# Nanobody substitutions against an Asp23/Gls24 family protein

The target was the Asp23/Gls24 family envelope stress response protein from Eubacteriales.

Target sequence: MDVRNSIDGSLQISNEVVAKIAKLAALEIDGVADVSSGSMQSVRGLLSKASLQKPVTVDLSDGVAVVQVHVIAKYGSKIMPVCAKVQENVKQTIQNMTGITVSRVDVIVAGLEEPAADQHK

Starting nanobody, numbered sequentially along the chain: QVQLVESGGGLVQVGGSLRLSCVVSGSITNMLLMGWYRQAPGKRREMVADITQLGRPLYAGSVKGRFTISRDNAKKTSYLQMNNVKPEDTGVYYCRLFSLLDYWGQGTQVTVSS

Structure prediction before any mutation:
């Protein structure tokens, strides 16, 4: 059941919206190639763990969010600084846009972008 | 409220160029994603290009290398530079904005003639 508690009008912020914000905030950080769990591309339907993993998960309770983001890092990037920038940007963007408090952002490096001969996307 | 207004559409010859603009008006603080979509007659609307708040562009494969998306956050405007246009680029081009909600413009017609 959706809760309506806005002052003038109704606005509800779902986990899906928070996850979309988190994905976009991670994608814009230099050093992030993609927001993807990586392992899901290996074996379709045979790895139940991989098939259940979403690249962004949000646990939102009582106005507080815990966010997990899986990233593919760009070839040659410094992983720890990139992850720190992702954590901070995801937290700040969610809080600024929604007013939801973000208590934790977990960044999981699910893979590295390989040097590609063909850059289709 | 929030409105998206496209401009710059029209008739262009094969191999030519056009620049589309989309101005966002109204009270909005975070324009997390701006983009351009297009719809040809008899086809569904398809993504052409997206650009994040900090300027990372993403392109459909069919336009990569020919089209360039950019944005000016101070002017609340996105641009689509269309170069080396082809007949298949013909369609109605829609501006998109994501900021908690999805917003769409009314569309601007681009027609590529030989």
């Amino acid at each position: 059941m959706d809760v309506r508690n806005s002052i003038d009008g109704s606005l509800q912020i779902s986990n899906e919206v928070v996850a979309k914000i988190a994905k976009l905030a991670a994608l814009e950080i230099d050093g992030v190639a993609d927001v993807s769990s990586g392992s899901m591309q290996s074996v379709r339907g045979l790895l139940s763990k991989a098939s259940l993993q979403k690249p962004v998960t949000v646990d939102l309770s009582d106005g507080v969010a815990v966010v997990q983001v899986h990233v593919i890092a760009k070839y040659g990037s410094k992983i720890m600084p990139v992850c720190a920038k992702v954590q901070e940007n995801v937290k700040q963007t969610i809080q600024n846009m929604t007013g939801i408090t973000v208590s934790r952002v977990d960044v999981i490096v699910a893979g590295l972008e390989e040097p590609a001969a063909d850059q289709h996307k | 409220q929030v409105q998206l207004v496209e401009s710059g559409g029209g008739l262009v010859q094969v191999g030519g160029s056009l620049r589309l603009s989309c101005v966002v008006s109204g009270s909005i603080t975070n324009m997390l994603l701006m983009g351009w979509y297009r719809q040809a007659p008899g086809k569904r609307r398809e993504m052409v290009a997206d650009i994040t708040q900090l300027g990372r562009p993403l392109y459909a494969g069919s336009v990569k290398g020919r089209f360039t998306i950019s944005r000016d956050n101070a002017k609340k405007t996105s641009y689509l530079q269309m170069n080396n246009v082809k007949p298949e680029d013909t369609g109605v081009y829609y501006c998109r904005l994501f900021s908690l909600l999805d917003y769409w413009g009314q569309g601007t017609q681009v027609t590529v003639s030989s």

All structures and binding effects here are model predictions, and experiments might show otherwise.

## Binder L32 and the helical face

L32F+R56N+L100M came out far behind the starting sequence in the prediction. Binder L32 had rested against target I21, L24 and M97, and binder L100 against target M97, while R56 had hydrogen-bonded to the target backbone at L27, V32 and A33. The mutant could not be placed reliably, but asparagine was probably too short to keep those bonds.

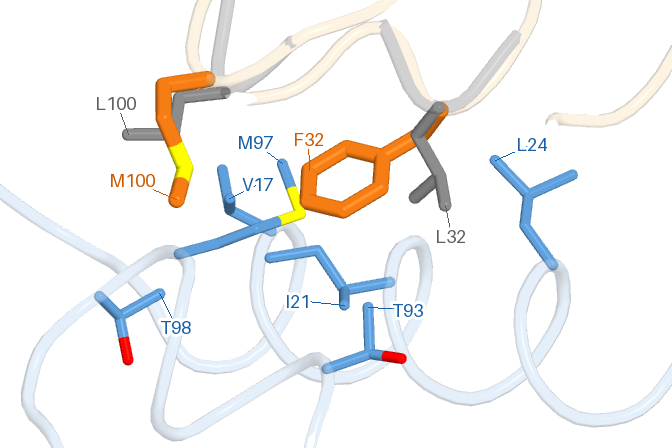
L32F and L100M overlaid on the parent pose near target I21, L24 and M97, with old side chains gray, new ones orange and target residues blue. Each close-up shows one of several predicted models, with close polar atoms joined by dashes; some don't hold up in repeat predictions, and the text doesn't count them.

L32V+T52L+R96K was computed to be strongly unfavorable, with no dependable binding geometry. Valine shortened a hydrophobic contact, leucine added bulk where binder T52 had met target E28, and lysine kept a positive charge where binder R96 had approached target K20. Their effects could not be separated.

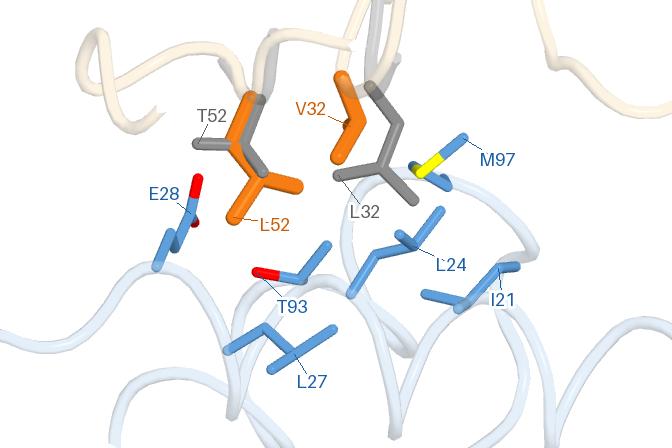
L32V and T52L overlaid on the parent pose near target I21, L24 and E28.

L32F+F98Y+S99E also came out far behind in the prediction, and its position was unresolved. Binder F98 had lain against target K20, I21 and L24, while binder S99 had grazed target M97. A new hydroxyl and a carboxylate may have suited this largely nonpolar patch poorly, and F32 may have crowded it.

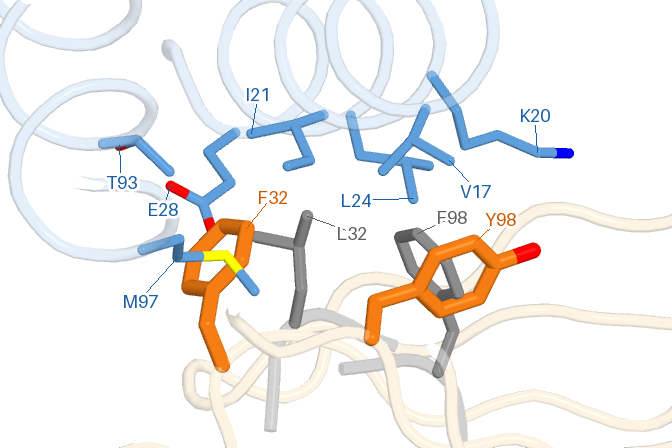
L32F and F98Y with target K20, I21, L24 and M97.

## CDR2 around target E28, CDR3 around target K20

T52I+R56K+L58I was computed to be favorable and became the parent sequence. Binder I52 reached target L27 as well as E28, and binder L32 gained contact with target T93. Binder K56 leaned on target E28 but kept only the backbone bond to target L27, while binder I58 made no lasting contact. Broader nonpolar packing may have outweighed the lost hydrogen bonds.

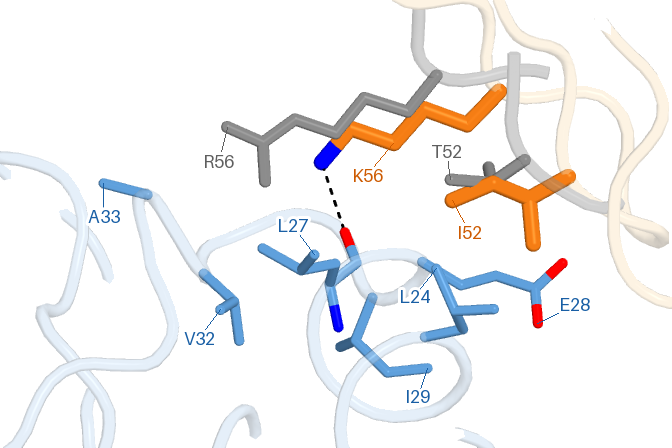
R56K and T52I with target L27, E28, V32 and A33.

Q53D+L54K+F98E came out far behind this parent in the prediction, without a reliable pose. Binder Q53 had hydrogen-bonded to target T93, and binder L54 had made packing contact and a backbone hydrogen bond with target E28. Aspartate may have repelled that glutamate, while F98E traded a ring against target I21 and L24 for a charge that is costly to bury.

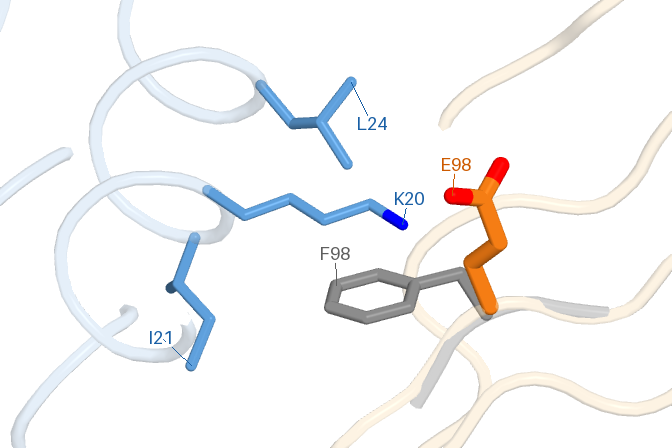
F98E overlaid on the parent pose near target K20, I21 and L24.

Q53R+L54R+K56R+D102R came out ahead in the prediction and was carried forward. Binder R53 and R54 both formed salt bridges with target E28 while keeping the hydrogen bonds made at those positions. R56 restored the bonds to the target backbone at V32 and A33, and binder I52 added contact with target L24. These gains apparently outweighed D102R, which replaced a salt bridge to target K20 with a pairing of like charges.

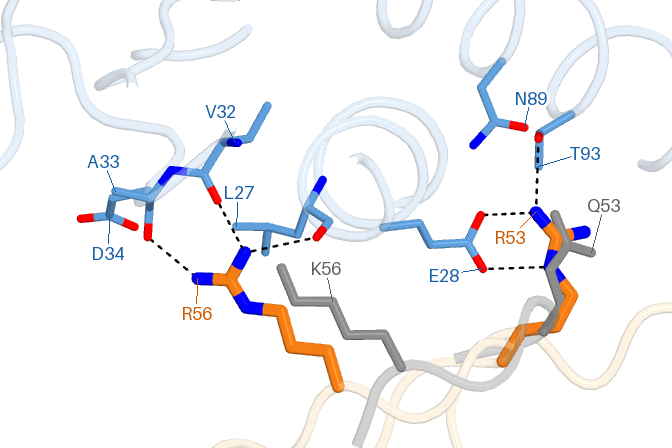
K56R and Q53R with target L27, E28, V32, A33 and T93.

## Hydrophobic contacts and binder position 96

L32R+R53L+R96W+L100I was computed to be strongly unfavorable and gave no trustworthy complex. It put a charge where binder L32 had nestled among target I21, L24, T93 and M97. Leucine at binder position 53 could also offer neither the salt bridge nor a side-chain hydrogen bond, so there were several plausible costs.

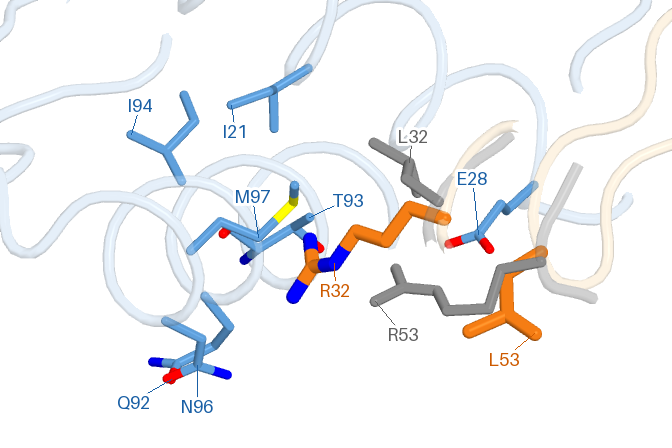
L32R and R53L overlaid on the parent pose near target I21, E28, T93 and M97.

I52A+R96V+L100S came out far behind in the prediction, its placement uncertain. Binder I52 had covered target L24, L27 and E28, and binder L100 had met target M97. Shrinking both side chains probably sacrificed more than removing the positive charge near target K20 could repay.

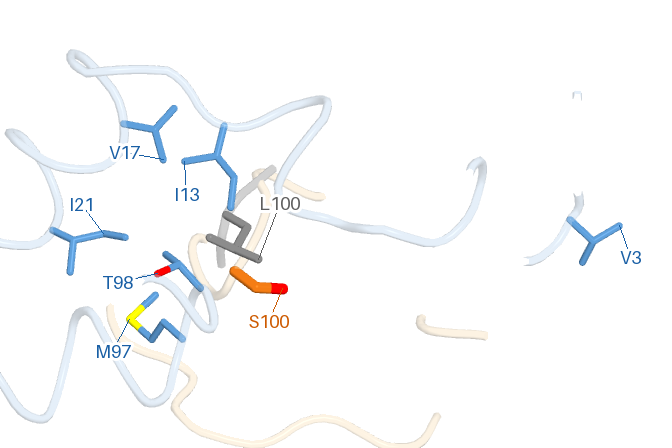
L100S with target V17, I21, M97 and T98.

P57T+R96N+F98W was computed to be favorable and became the parent sequence. Binder W98 kept the contacts with target K20, I21 and L24 and extended to V17. R96N removed a like charge near target K20, and neither N96 nor T57 of the binder touched the target consistently. The larger ring and reduced repulsion were both plausible contributors.

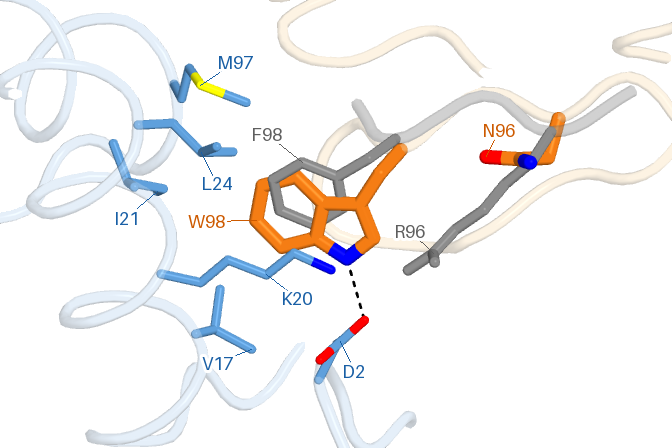
F98W and R96N with target V17, K20, I21 and L24.

## The CDR2 arginines and CDR1

N30F+R54F+R56N came out far behind the new parent in the prediction, with no well-defined pose. Binder N30 had rested on target M97, and binder R54 on target E28. Shortening R56 again put its bonds to the target backbone at risk, although either added ring could also have interfered.

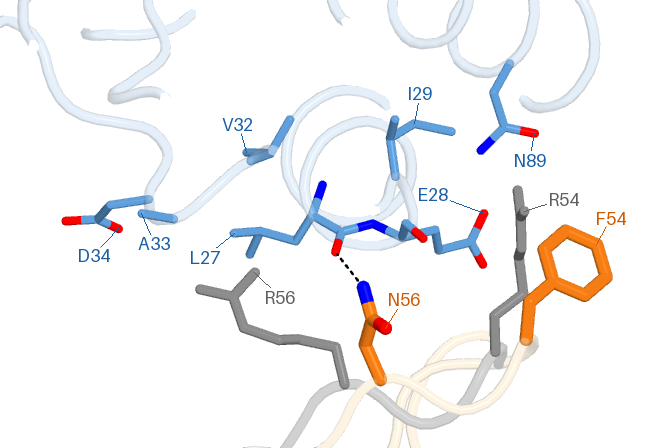
R56N and R54F with target L27, E28, V32 and A33.

L32F+R53E+T57V was computed to be strongly unfavorable, and its contacts could not be established. R53E reversed the charge that had paired with target E28, whereas binder T57 had no stable contact to lose. Every mutant containing L32F fared badly, consistent with crowding, but that substitution was never tested alone.

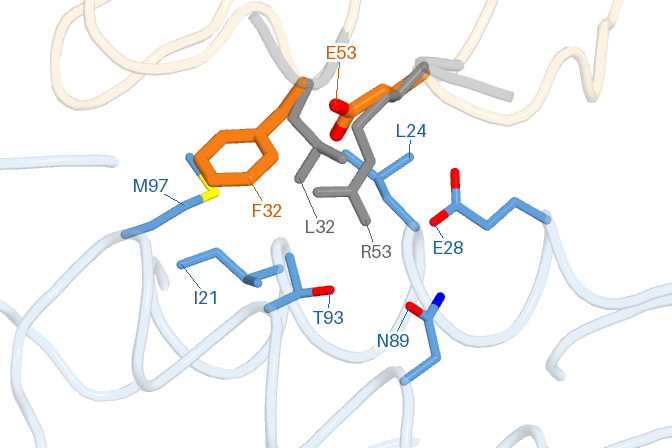
L32F and R53E overlaid on the parent pose near target L24, E28 and T93.

## Binder W98 and the contacts with target E28

R53Q+T57P+W98F+L100I came out far behind in the prediction. Binder Q53 made a backbone hydrogen bond to target E28 but lacked the salt bridge and the bond to target T93. Binder F98 no longer reached target V17, and binder L32 lost target T93. Binder I100 still met target M97, and P57 stayed clear of the target. The cost may have reflected several losses together.

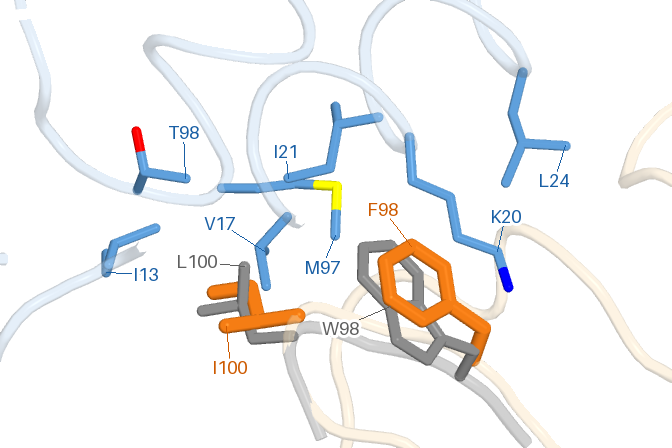
W98F and L100I with target V17, I21, L24 and M97.

R54A+W98K+L101F+R102Q was computed to be strongly unfavorable, leaving no credible pose. Alanine trimmed a side chain that had rested on target E28, and lysine replaced the broad ring with a positive charge near target K20. Binder L101 had made no persistent contact. Any relief from removing the charge of binder R102 was evidently insufficient.

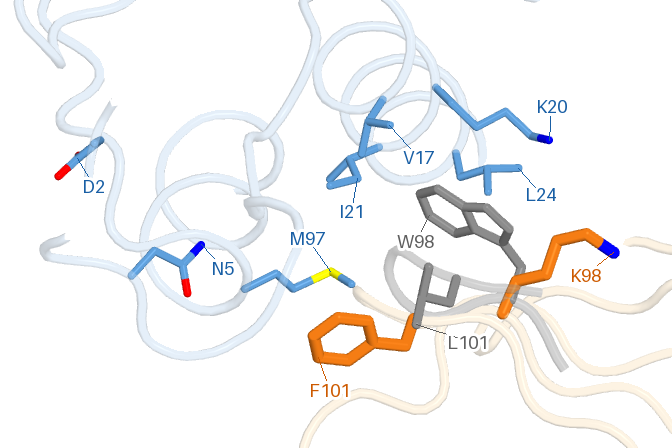
W98K and L101F with target V17, K20, I21 and L24.

M31L+R54F+W98F came out about level in the prediction, so the parent sequence was kept. Binder F54 still lay against target E28 without the backbone bond, and binder L31 made no regular contact. Binder F98 again lost target V17, and binder L32 lost target T93. Those losses were tolerable here, suggesting that R53Q+T57P+W98F+L100I had suffered from something else, perhaps the removal of R53.

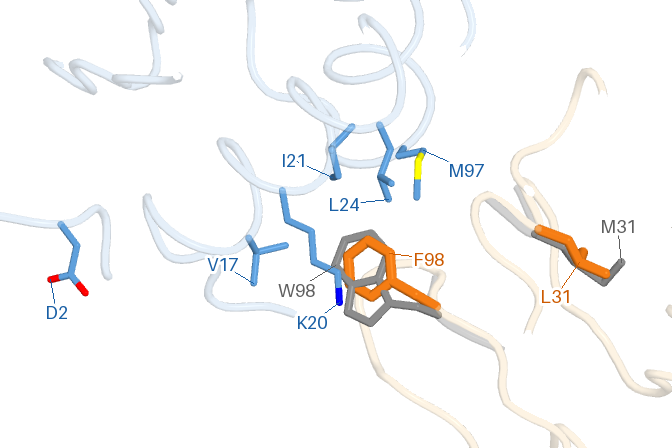
W98F and M31L with target V17, K20, I21 and L24.

R53I+R56K+W98L+S99F was computed to be strongly unfavorable and could not be positioned with confidence. It removed the arginine paired with target E28, shrank the side chain at binder position 98 and added bulk near target M97. R56K had appeared in a favorable mutant, making the other substitutions likelier causes.

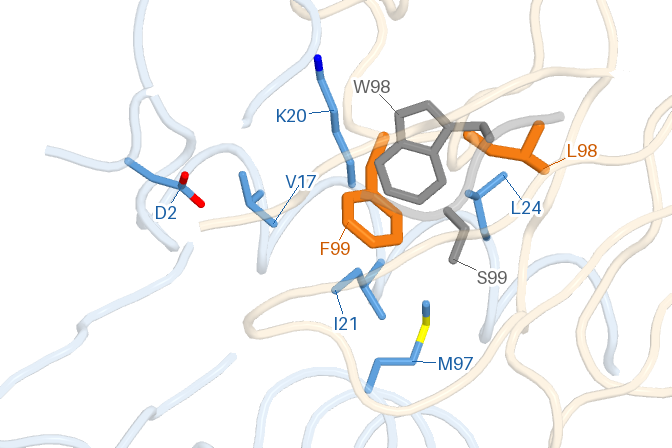
W98L and S99F with target V17, I21, L24 and M97.

## Packing around target M97 and L24

R53K+Y59L+L100F came out far behind in the prediction. Binder F100 reached target V17 and T98 as well as M97, but binder W98 lost target L24 and binder L32 lost target T93. Binder K53 only brushed target E28, and binder position 59 remained without a steady contact. The added ring may have displaced its neighbors, and lysine did not reproduce arginine's interactions despite sharing its charge.

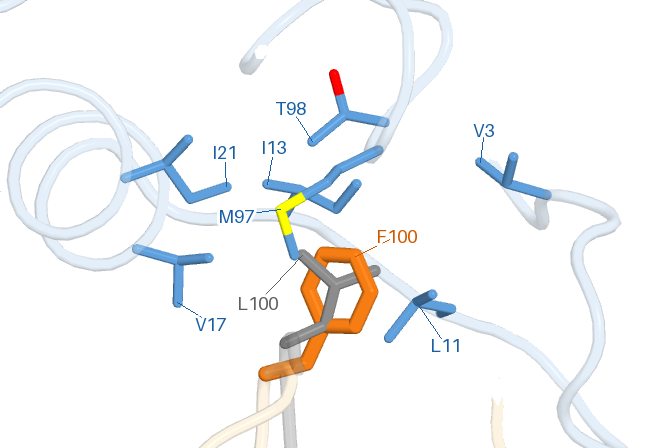
L100F with target V17, I21, M97 and T98.

L32P+L100F+L101T was computed to be strongly unfavorable, with no reliable arrangement of the two proteins. Proline lacks leucine's reach and constrains the backbone, so it may have disrupted CDR1 packing against target I21, L24, T93 and M97. The CDR3 substitutions could have added to the cost.

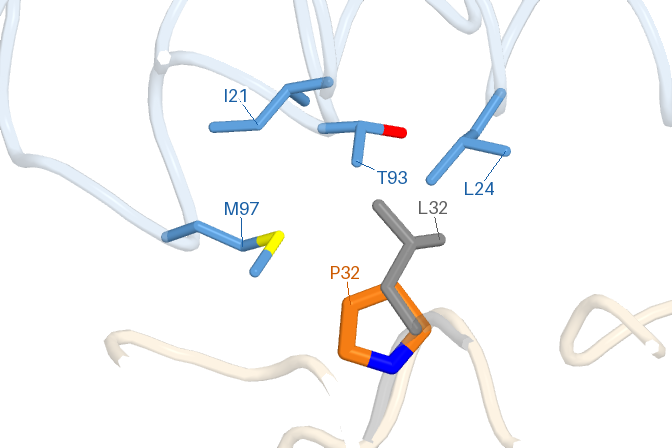
L32P overlaid on the parent pose near target I21, L24, T93 and M97.

I52Y+R54K+W98Q came out far behind in the prediction. Binder Y52 retained contact with target L24, L27 and E28, but binder K54 lost the backbone bond and only skimmed target E28, I29 and N89. Binder Q98 kept target L24 while losing V17, K20 and I21, which suggested that reduced coverage of this helix was costly.

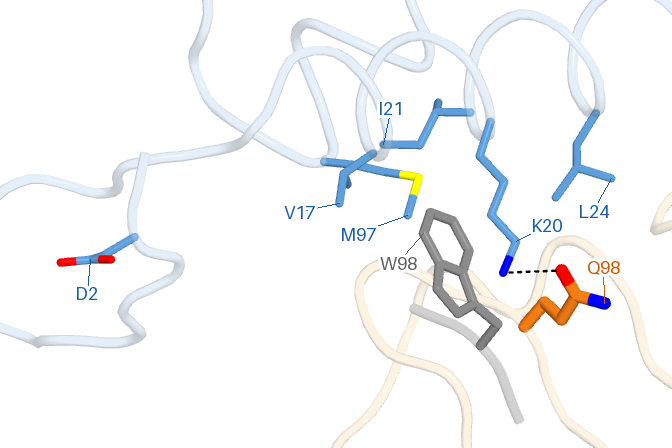
W98Q with target V17, K20, I21 and L24.

## The whole interface

The best design was the parent sequence established by P57T+R96N+F98W. It differed from the start by T52I+Q53R+L54R+P57T+L58I+R96N+F98W+D102R and came out far ahead of it in the prediction, with a confidently modelled interface.

Final sequence: QVQLVESGGGLVQVGGSLRLSCVVSGSITNMLLMGWYRQAPGKRREMVADIIRRGRTIYAGSVKGRFTISRDNAKKTSYLQMNNVKPEDTGVYYCNLWSLLRYWGQGTQVTVSS

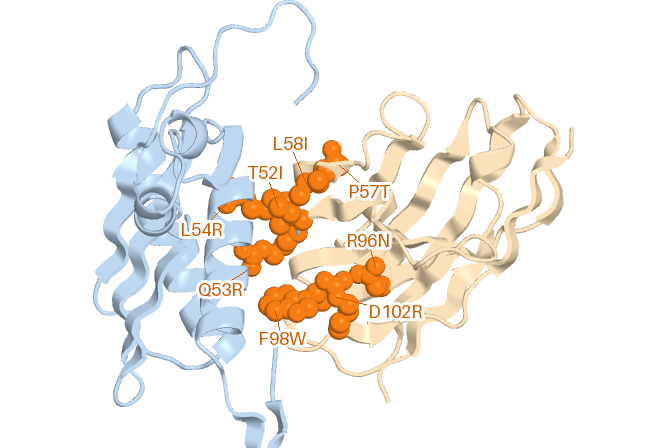
The final complex, with the target pale blue, the binder pale orange and side chains that differ from the start as orange spheres.

The predictions favored hydrophobic coverage of the target helices. Binder L32 sat among target I21, L24, T93 and M97, supported by binder L33 on target L24 and binder N30 and L100 on target M97. An aromatic side chain suited binder position 98: tryptophan spanned target V17, K20, I21 and L24, and phenylalanine was tolerated in one combination.

In CDR2, the predictions favored isoleucine at 52 against target L24, L27 and E28, arginine at 53 linking target E28 and T93, and arginine at 56 bonding to the target backbone. Binder position 54 appeared more permissive, with arginine, leucine or phenylalanine able to rest on target E28. Near target K20, the best design had a neutral residue at binder position 96, while the like charge of binder R102 was never shown to help by itself.

The predictions disfavored mutants that replaced binder L32, L100 or an established R53, shortened position 56 to asparagine, or put a charged or nonaromatic side chain at 98. Because every mutant combined substitutions, these preferences for individual positions remained inferences.